Client: Which surface of the quinol monooxygenase YgiN, from Actinomycetes, does my nanobody cover?

The target is: MPEVNVVAVIKAREGKGDELATALTGLANATHGEGGCIHYSLHRGLQDADTFVTVEKWGSQQDLEGHMAAPHMQAAISQFQSLLAGAPTIIPLGAISLDDAEKGIF

The starting binder is: QVQLQESGGGLVQPGGSLRLSCAASGDISSIPVHGWYRQSPGKQRELVATIAPSGSTKHVYSVKGRFTISRENAKNAWYLQMNSLKPEDTGVYYCHAMLSRFWASWGQGTQVTVSS

Computed backbone of the complex, before any changes:
């Protein structure tokens, strides 16, 4: 089953950027414990401190679906929804092979 | 868009039973996770139970063995059967449907009171 990459764009409600950063950090640390999580990194916008991006790699589509249903994700919905400006943009992706395996992968 | 309405709350004595229902305005079969949260007096809203499209369920430890979540796709509904109720189960119960990562539709809430 092919790996799945994901980019998620997550925007904080005005005034909630630092609180969201803290909450996303805790969730990312929990997510690293999932067996299907190959990569999960969290980034904050340099020009817009209320924008956050996760760059993710999952072992399969089933692993990504398991992440959505994970207890730590389900327990966090109310808190996160109160911090967000709107629904996150979630972009599932397939990798395109590149010649440089070091610079072309994450 | 999914609109949700809870029913089935009320006043019950310790040890009693209630069945909560959540009716959805739209087709729920494609929604990844459905569930129930509750908010006890003076506490934050907390997860109680979830059910996935596969039928797989999860319950938090404090209600495991006493509460059972179920769903009926044909009726666009899911349920929380609550047995052996205790005073600490008192609170407002909200159903939710996860529309996207971190983003859910919520019902208005139904009061459950467990008291002598």
């Amino acid at each position: 089953m092919p790996e799945v990459n994901v980019v998620a764009v997550i925007k904080a409600r005005e005034g909630k950027g630092d609180e969201l950063a803290t909450a996303l950090t805790g969730l990312a640390n929990a997510t690293h414990g999932e067996g299907g999580c190959i990569h999960y990194s969290l980034h904050r916008g340099l020009q817009d401190a209320d924008t956050f991006v996760t760059v993710e790699k999952w072992g399969s589509q089933q692993d990504l679906e398991g992440h959505m249903a994970a207890p730590h994700m389900q327990a966090a919905i109310s808190q996160f929804q109160s911090l967000l400006a709107g629904a996150p943009t979630i972009i599932p992706l397939g990798a395109i092979s590149l010649d440089d395996a070091e610079k072309g992968i994450f | 868009q999914v609109q949700l309405q809870e029913s089935g709350g009320g006043l019950v004595q310790p040890g009693g039973s209630l069945r909560l229902s959540c009716a959805a305005s739209g087709d729920i079969s494609s929604i990844p996770v459905h569930g129930w949260y509750r908010q006890s007096p003076g506490k934050q809203r907390e997860l109680v139970a979830t059910i996935a499209p596969s039928g797989s369920t999860k319950h938090v430890y404090s209600v495991k063995g006493r509460f059972t979540i179920s769903r009926e796709n044909a009726k666009n509904a899911w349920y929380l059967q609550m047995n052996s109720l205790k005073p600490e189960d008192t609170g407002v119960y909200y159903c939710h449907a996860m529309l996207s990562r971190f983003w859910a539709s919520w019902g208005q809430g139904t009061q459950v009171t467990v008291s002598s």

Consultant: It covers a largely helical stretch from target M68 to Q81, the loop that follows, and nearby residues including L27, E56 and I90. The binder's CDR3 supplies much of the contact, with help from the framework and the other two CDRs. Numbering is sequential along each chain and follows no antibody scheme. All structures and outcomes here are computed rather than measured.

Client: Is S100G in the binder bad news for binding?

Consultant: Yes, predicted binding suffers badly. S100, in CDR3, only grazes target P88 and I90, yet with glycine the binder has no reliably modelled pose. Such light contacts don't explain the loss, though glycine may loosen the loop in this sequence.

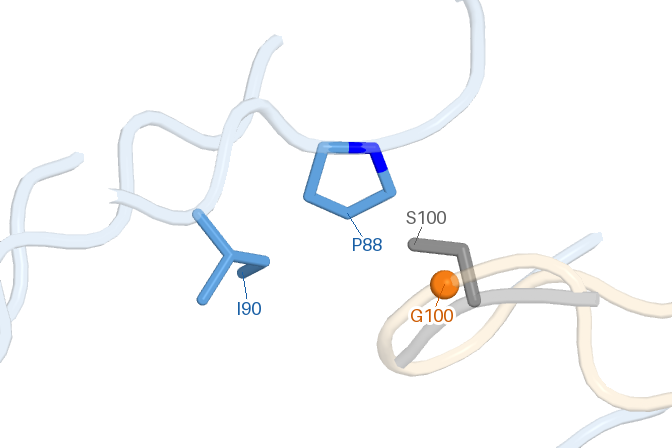
S100G beside target P88 and I90, with the old side chain in gray, the new residue in orange and target residues in blue. Throughout, dashed lines are the polar contacts of just the one model drawn; some don't hold up in repeat predictions, and the text doesn't count them.

Client: Is binding enhanced by I28V?

Consultant: No, it is predicted to be essentially unaltered. Neither side chain at this CDR1 position keeps contact with the target. Binder H96 gains a hydrogen bond to target Q74 without evident benefit, and the starting sequence remains the best design so far.

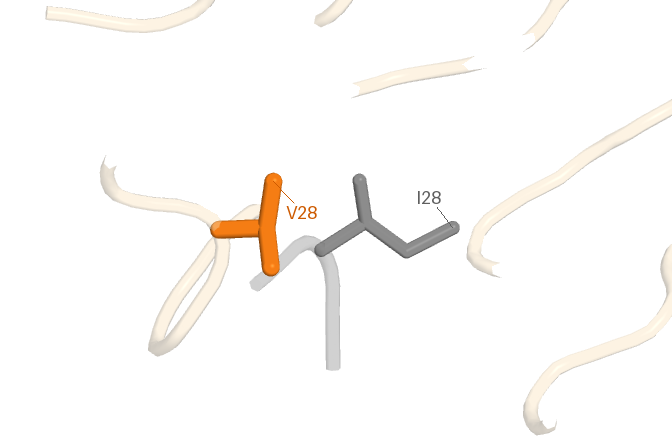
I28V, with no target residue close enough to be drawn.

Client: Can you tell me whether S100L improves affinity?

Consultant: No, predicted affinity drops sharply, and the mutant can't be placed on the target with confidence. Leucine may be too bulky for serine's spot beside target P88 and I90. Since glycine also fails in this background, the loop may depend on serine's own shape or hydroxyl.

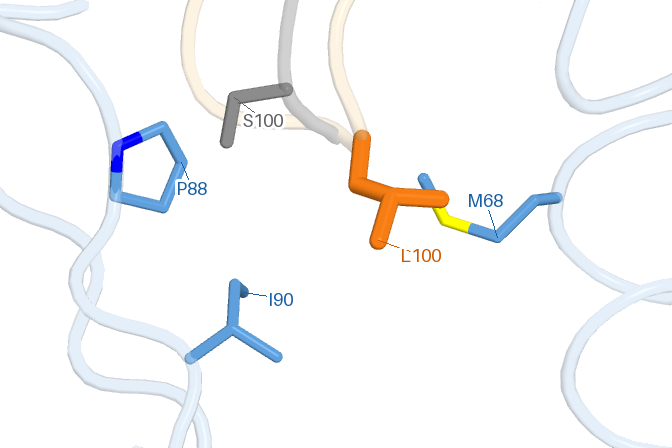
S100L laid onto the earlier design's pose, with target M68, P88 and I90.

Client: I'm thinking about S100D. Worth it?

Consultant: Probably not; binding is predicted to fall steeply. Aspartate brings a charge toward the nonpolar target residues P88 and I90, and no dependable pose emerges. Charge can't account for all three failures, which share the loss of serine, so S100 stays in the best design so far.

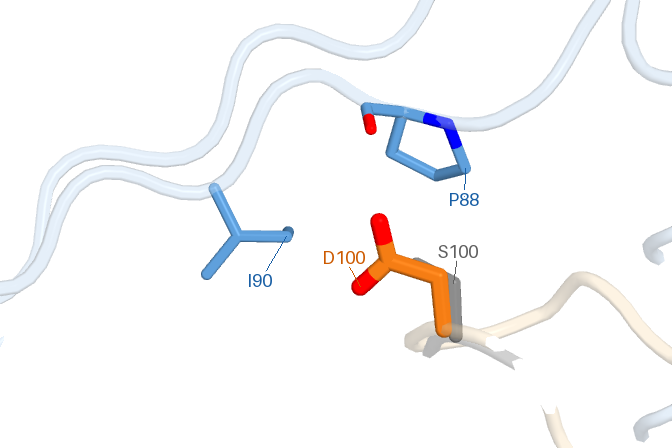
S100D with target P88 and I90.

Client: Does W103N reduce the binder's affinity?

Consultant: Yes, computed affinity decreases greatly. W103, in CDR3, lies against target Q81 and the loop residues L84, G86 and A87. The mutant has no convincing bound arrangement, plausibly because a small polar amide can't replace that broad ring surface.

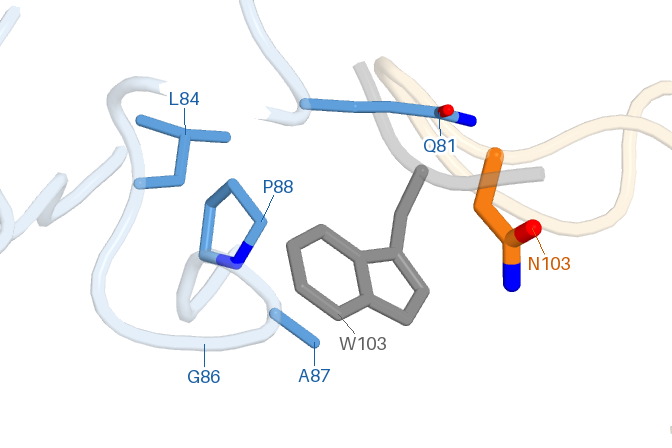
W103N with target Q81, L84, G86, A87 and P88.

Client: Is P53R bad news for binding?

Consultant: No, good news: predicted binding rises, making this the best design so far. Neither proline nor arginine at this CDR2 position holds a steady target contact. Elsewhere, binder Y37 gains packing against target A75, and binder H96 hydrogen-bonds to target Q74. That bond also appears with the neutral I28V, so it is unlikely to be the whole explanation. The effect may be indirect, perhaps through the shape of CDR2.

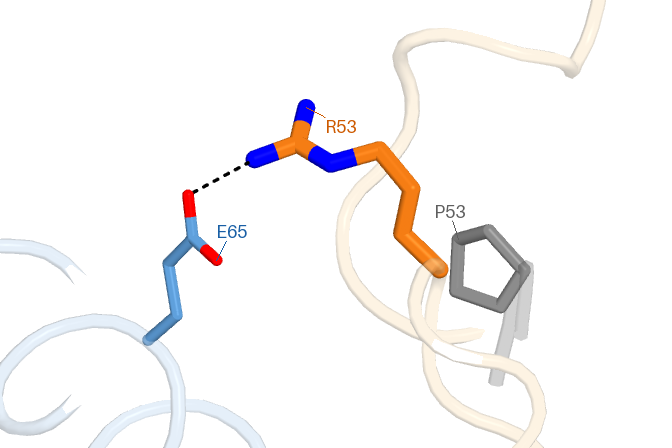
P53R with target E65.

Client: With P53R carried forward, is binding enhanced by A104V?

Consultant: No, it is predicted to be greatly diminished. A104, in CDR3, hydrogen-bonds through its backbone to target Q81, whereas the valine mutant finds no trustworthy pose. A branched side chain may keep that backbone from sitting where the bond needs it.

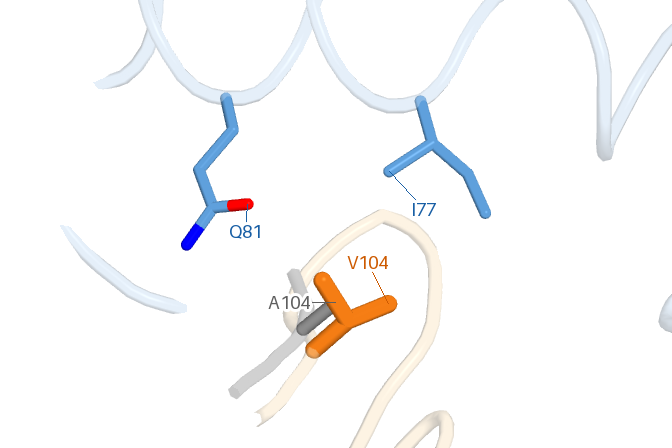
A104V with target I77 and Q81.

Client: Would F102L improve affinity?

Consultant: No, predicted affinity is steady. F102, in CDR3, nestles among target L24, L27, M73 and F80. Leucine loses L24 but keeps the others, which suggests that this hydrophobic pocket doesn't require an aromatic ring. The best design so far keeps phenylalanine.

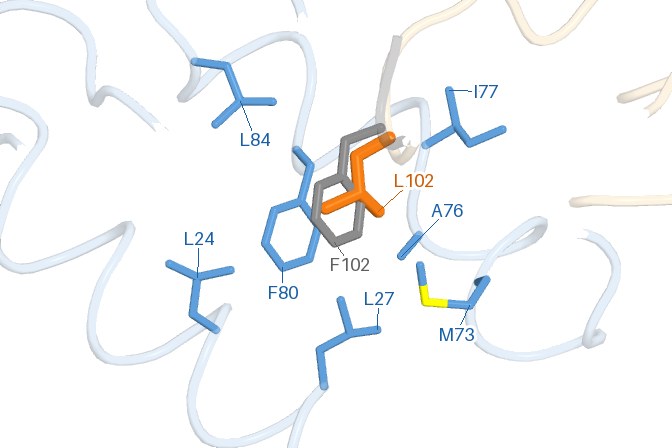
F102L with target L24, L27, M73, A76, I77, F80 and L84.

Client: How about R101H? Is it worth making?

Consultant: Probably not; a large fall in binding is predicted. R101, in CDR3, forms a salt bridge with target E56 while resting against M73 and I90. Histidine keeps that packing and adds target H67, but offers E56 only a hydrogen bond. Other contacts shift too, with binder Y37 losing its hold on target A75. The likely cost is trading a long, positive side chain for a shorter, mostly neutral one.

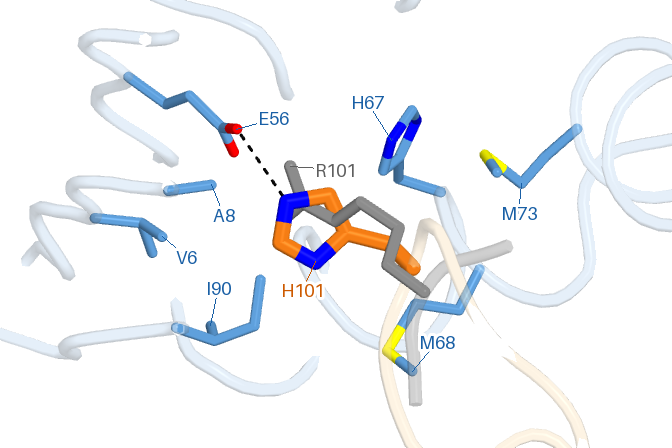
R101H with target residues including E56, H67, M73 and I90.

Client: Does A104T reduce affinity?

Consultant: Yes, modelled affinity decreases sharply. No reliable pose remains to support the backbone bond to target Q81. Threonine branches close to the backbone as valine does, and its hydroxyl apparently offers no rescue.

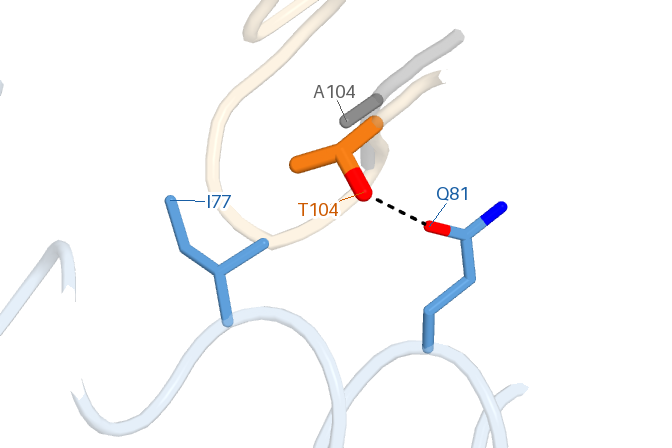
A104T with target I77 and Q81.

Client: And is A104L bad news?

Consultant: Yes, predicted binding suffers heavily, and the binder's placement is again uncertain. Leucine branches farther out, so branching next to the backbone can't be the only trouble. There may simply be little room near target I77 and Q81.

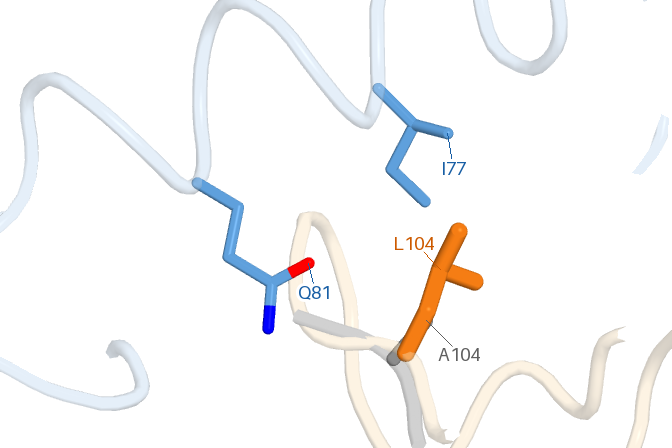
A104L with target I77 and Q81.

Client: Is binding enhanced by A104S?

Consultant: No, it is expected to be much diminished. This mutant does have a pose, but serine only brushes target I77 and Q81, and the backbone hydrogen bond is gone. Binder V33 shifts from target Q74 to M68, and binder Y37 loses target A75. All four replacements are larger than alanine, so I infer that even slight added bulk upsets the fit. A104 stays.

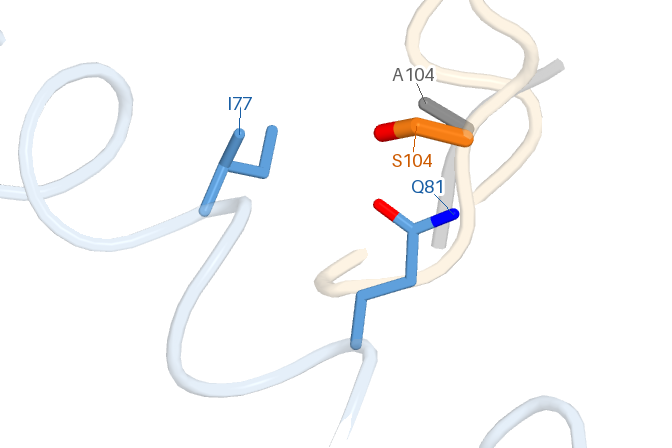
A104S with target I77 and Q81.

Client: Can you tell me whether W103L improves affinity?

Consultant: No, predicted affinity drops a long way. Tryptophan's spread across target Q81, L84, G86 and A87 gives way to a complex with no settled pose. With leucine failing as asparagine does, hydrophobicity alone seems insufficient, and the large, flat ring probably matters.

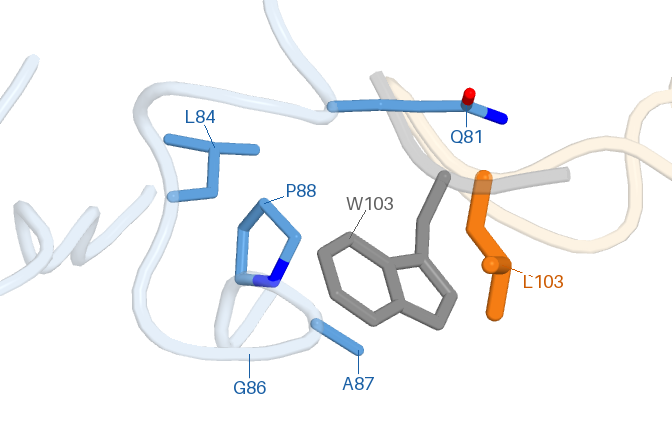
W103L with target Q81, L84, G86, A87 and P88.

Client: I'm thinking about S100G, this time on top of P53R. Worth it?

Consultant: Probably, yes. A gain in binding is predicted, and P53R/S100G becomes the best design so far. In this background, S100 hydrogen-bonds to the backbone of target P88. Glycine gives that up and only skims target M68, while binder Y37 gains a hydrogen bond to the backbone of target I77.

The same mutation is very damaging in the starting sequence, and P53R is the only difference. Glycine's flexibility may help the binder settle once R53 is present, although the contacts don't show how the two positions are linked.

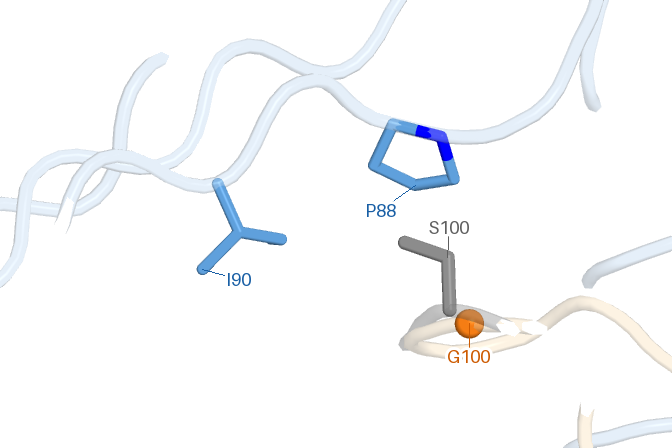
S100G in the P53R background, with target P88 and I90.

Client: Does R101F reduce that design's affinity?

Consultant: Yes, predicted affinity decreases. Phenylalanine keeps arginine's packing against target M68, M73 and I90 and adds A8 and H67, but it can't form the salt bridge with E56. Even a new salt bridge between binder R53 and target E65 doesn't make up the difference. Together with R101H, this points to the value of a positive charge that reaches E56, and R101 stays.

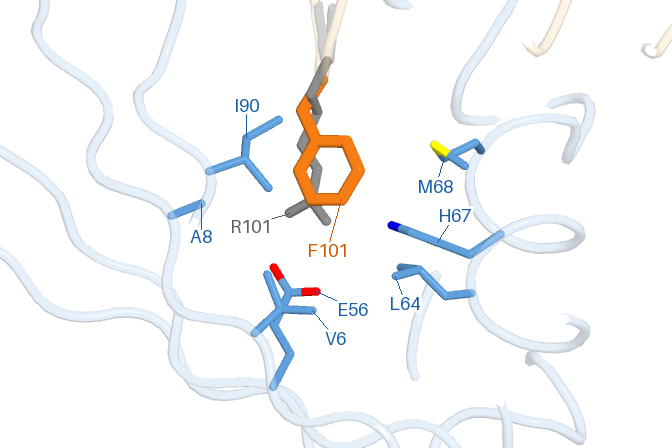
R101F with target residues including A8, E56, H67, M68 and I90.

Client: Is K58Y bad news for binding?

Consultant: No, good news: computed binding rises, and K58Y joins the best design so far. This CDR2 position leans on target P71 both before and after, so no new partner explains the gain. Aromatic rings often stack well on proline, and tyrosine probably offers a better surface than a flexible, charged lysine.

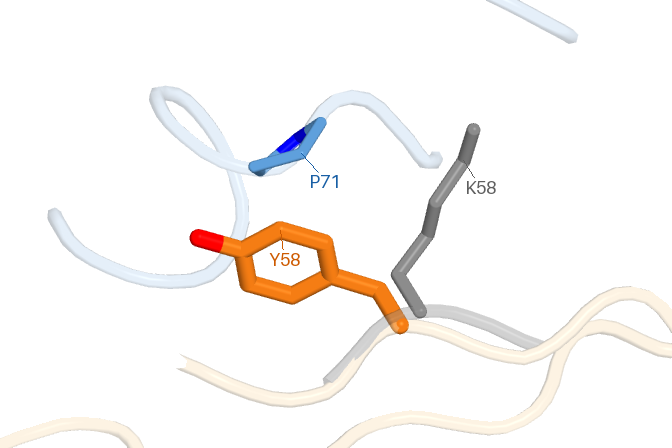
K58Y with target P71.

Client: Is binding enhanced by F102L on top of P53R/K58Y/S100G?

Consultant: No, the prediction is again essentially unaltered. Leucine keeps target L27, M73 and F80, loses L24 and L84, and picks up A76, while binder A104 gains contact with target I77. The pocket seems to accept either hydrophobic shape, and F102 is retained.

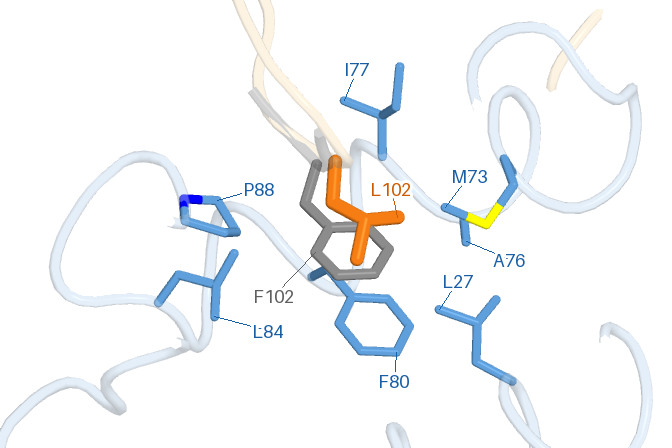
F102L with target L27, M73, A76, I77, F80, L84 and P88.

Client: Which design comes out best overall?

Consultant: P53R/K58Y/S100G, which is predicted to bind far better than the start and has a confidently modelled interface.

Its sequence is: QVQLQESGGGLVQPGGSLRLSCAASGDISSIPVHGWYRQSPGKQRELVATIARSGSTYHVYSVKGRFTISRENAKNAWYLQMNSLKPEDTGVYYCHAMLGRFWASWGQGTQVTVSS

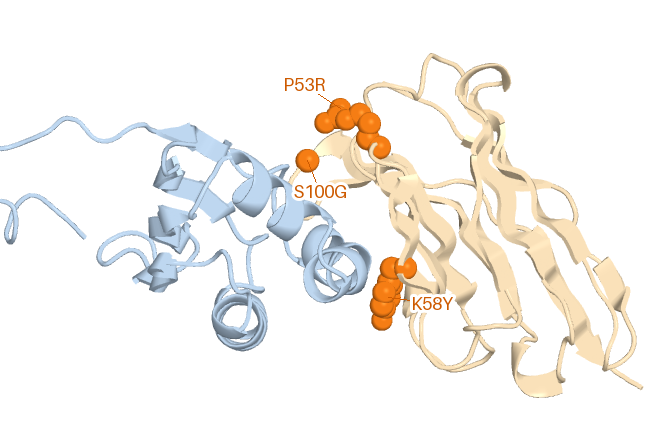
The whole final complex, with the target in pale blue, the binder in pale orange and the changes P53R/K58Y/S100G as orange spheres.

Client: So what does this target want from a binder?

Consultant: The predictions favor an interface built around CDR3. They call for a long, positive side chain at binder position 101 to pair with target E56, and phenylalanine or leucine at 102 for the pocket lined by target L27, M73 and F80. They also favor tryptophan at 103 against the target loop, and alanine at 104, whose backbone bonds to target Q81.

Around that core, binder Y37, L47, H96 and W106 contact the helical surface from target Q74 to Q81, though no mutant tests them. In CDR2, the predictions prefer tyrosine at 58, against target P71, and arginine at 53, apparently for an indirect effect. Glycine at binder position 100 is favored only alongside R53.

They argue against removing the charge at 101, shrinking 103 or enlarging 104, and against leucine or aspartate at 100, at least in the starting background.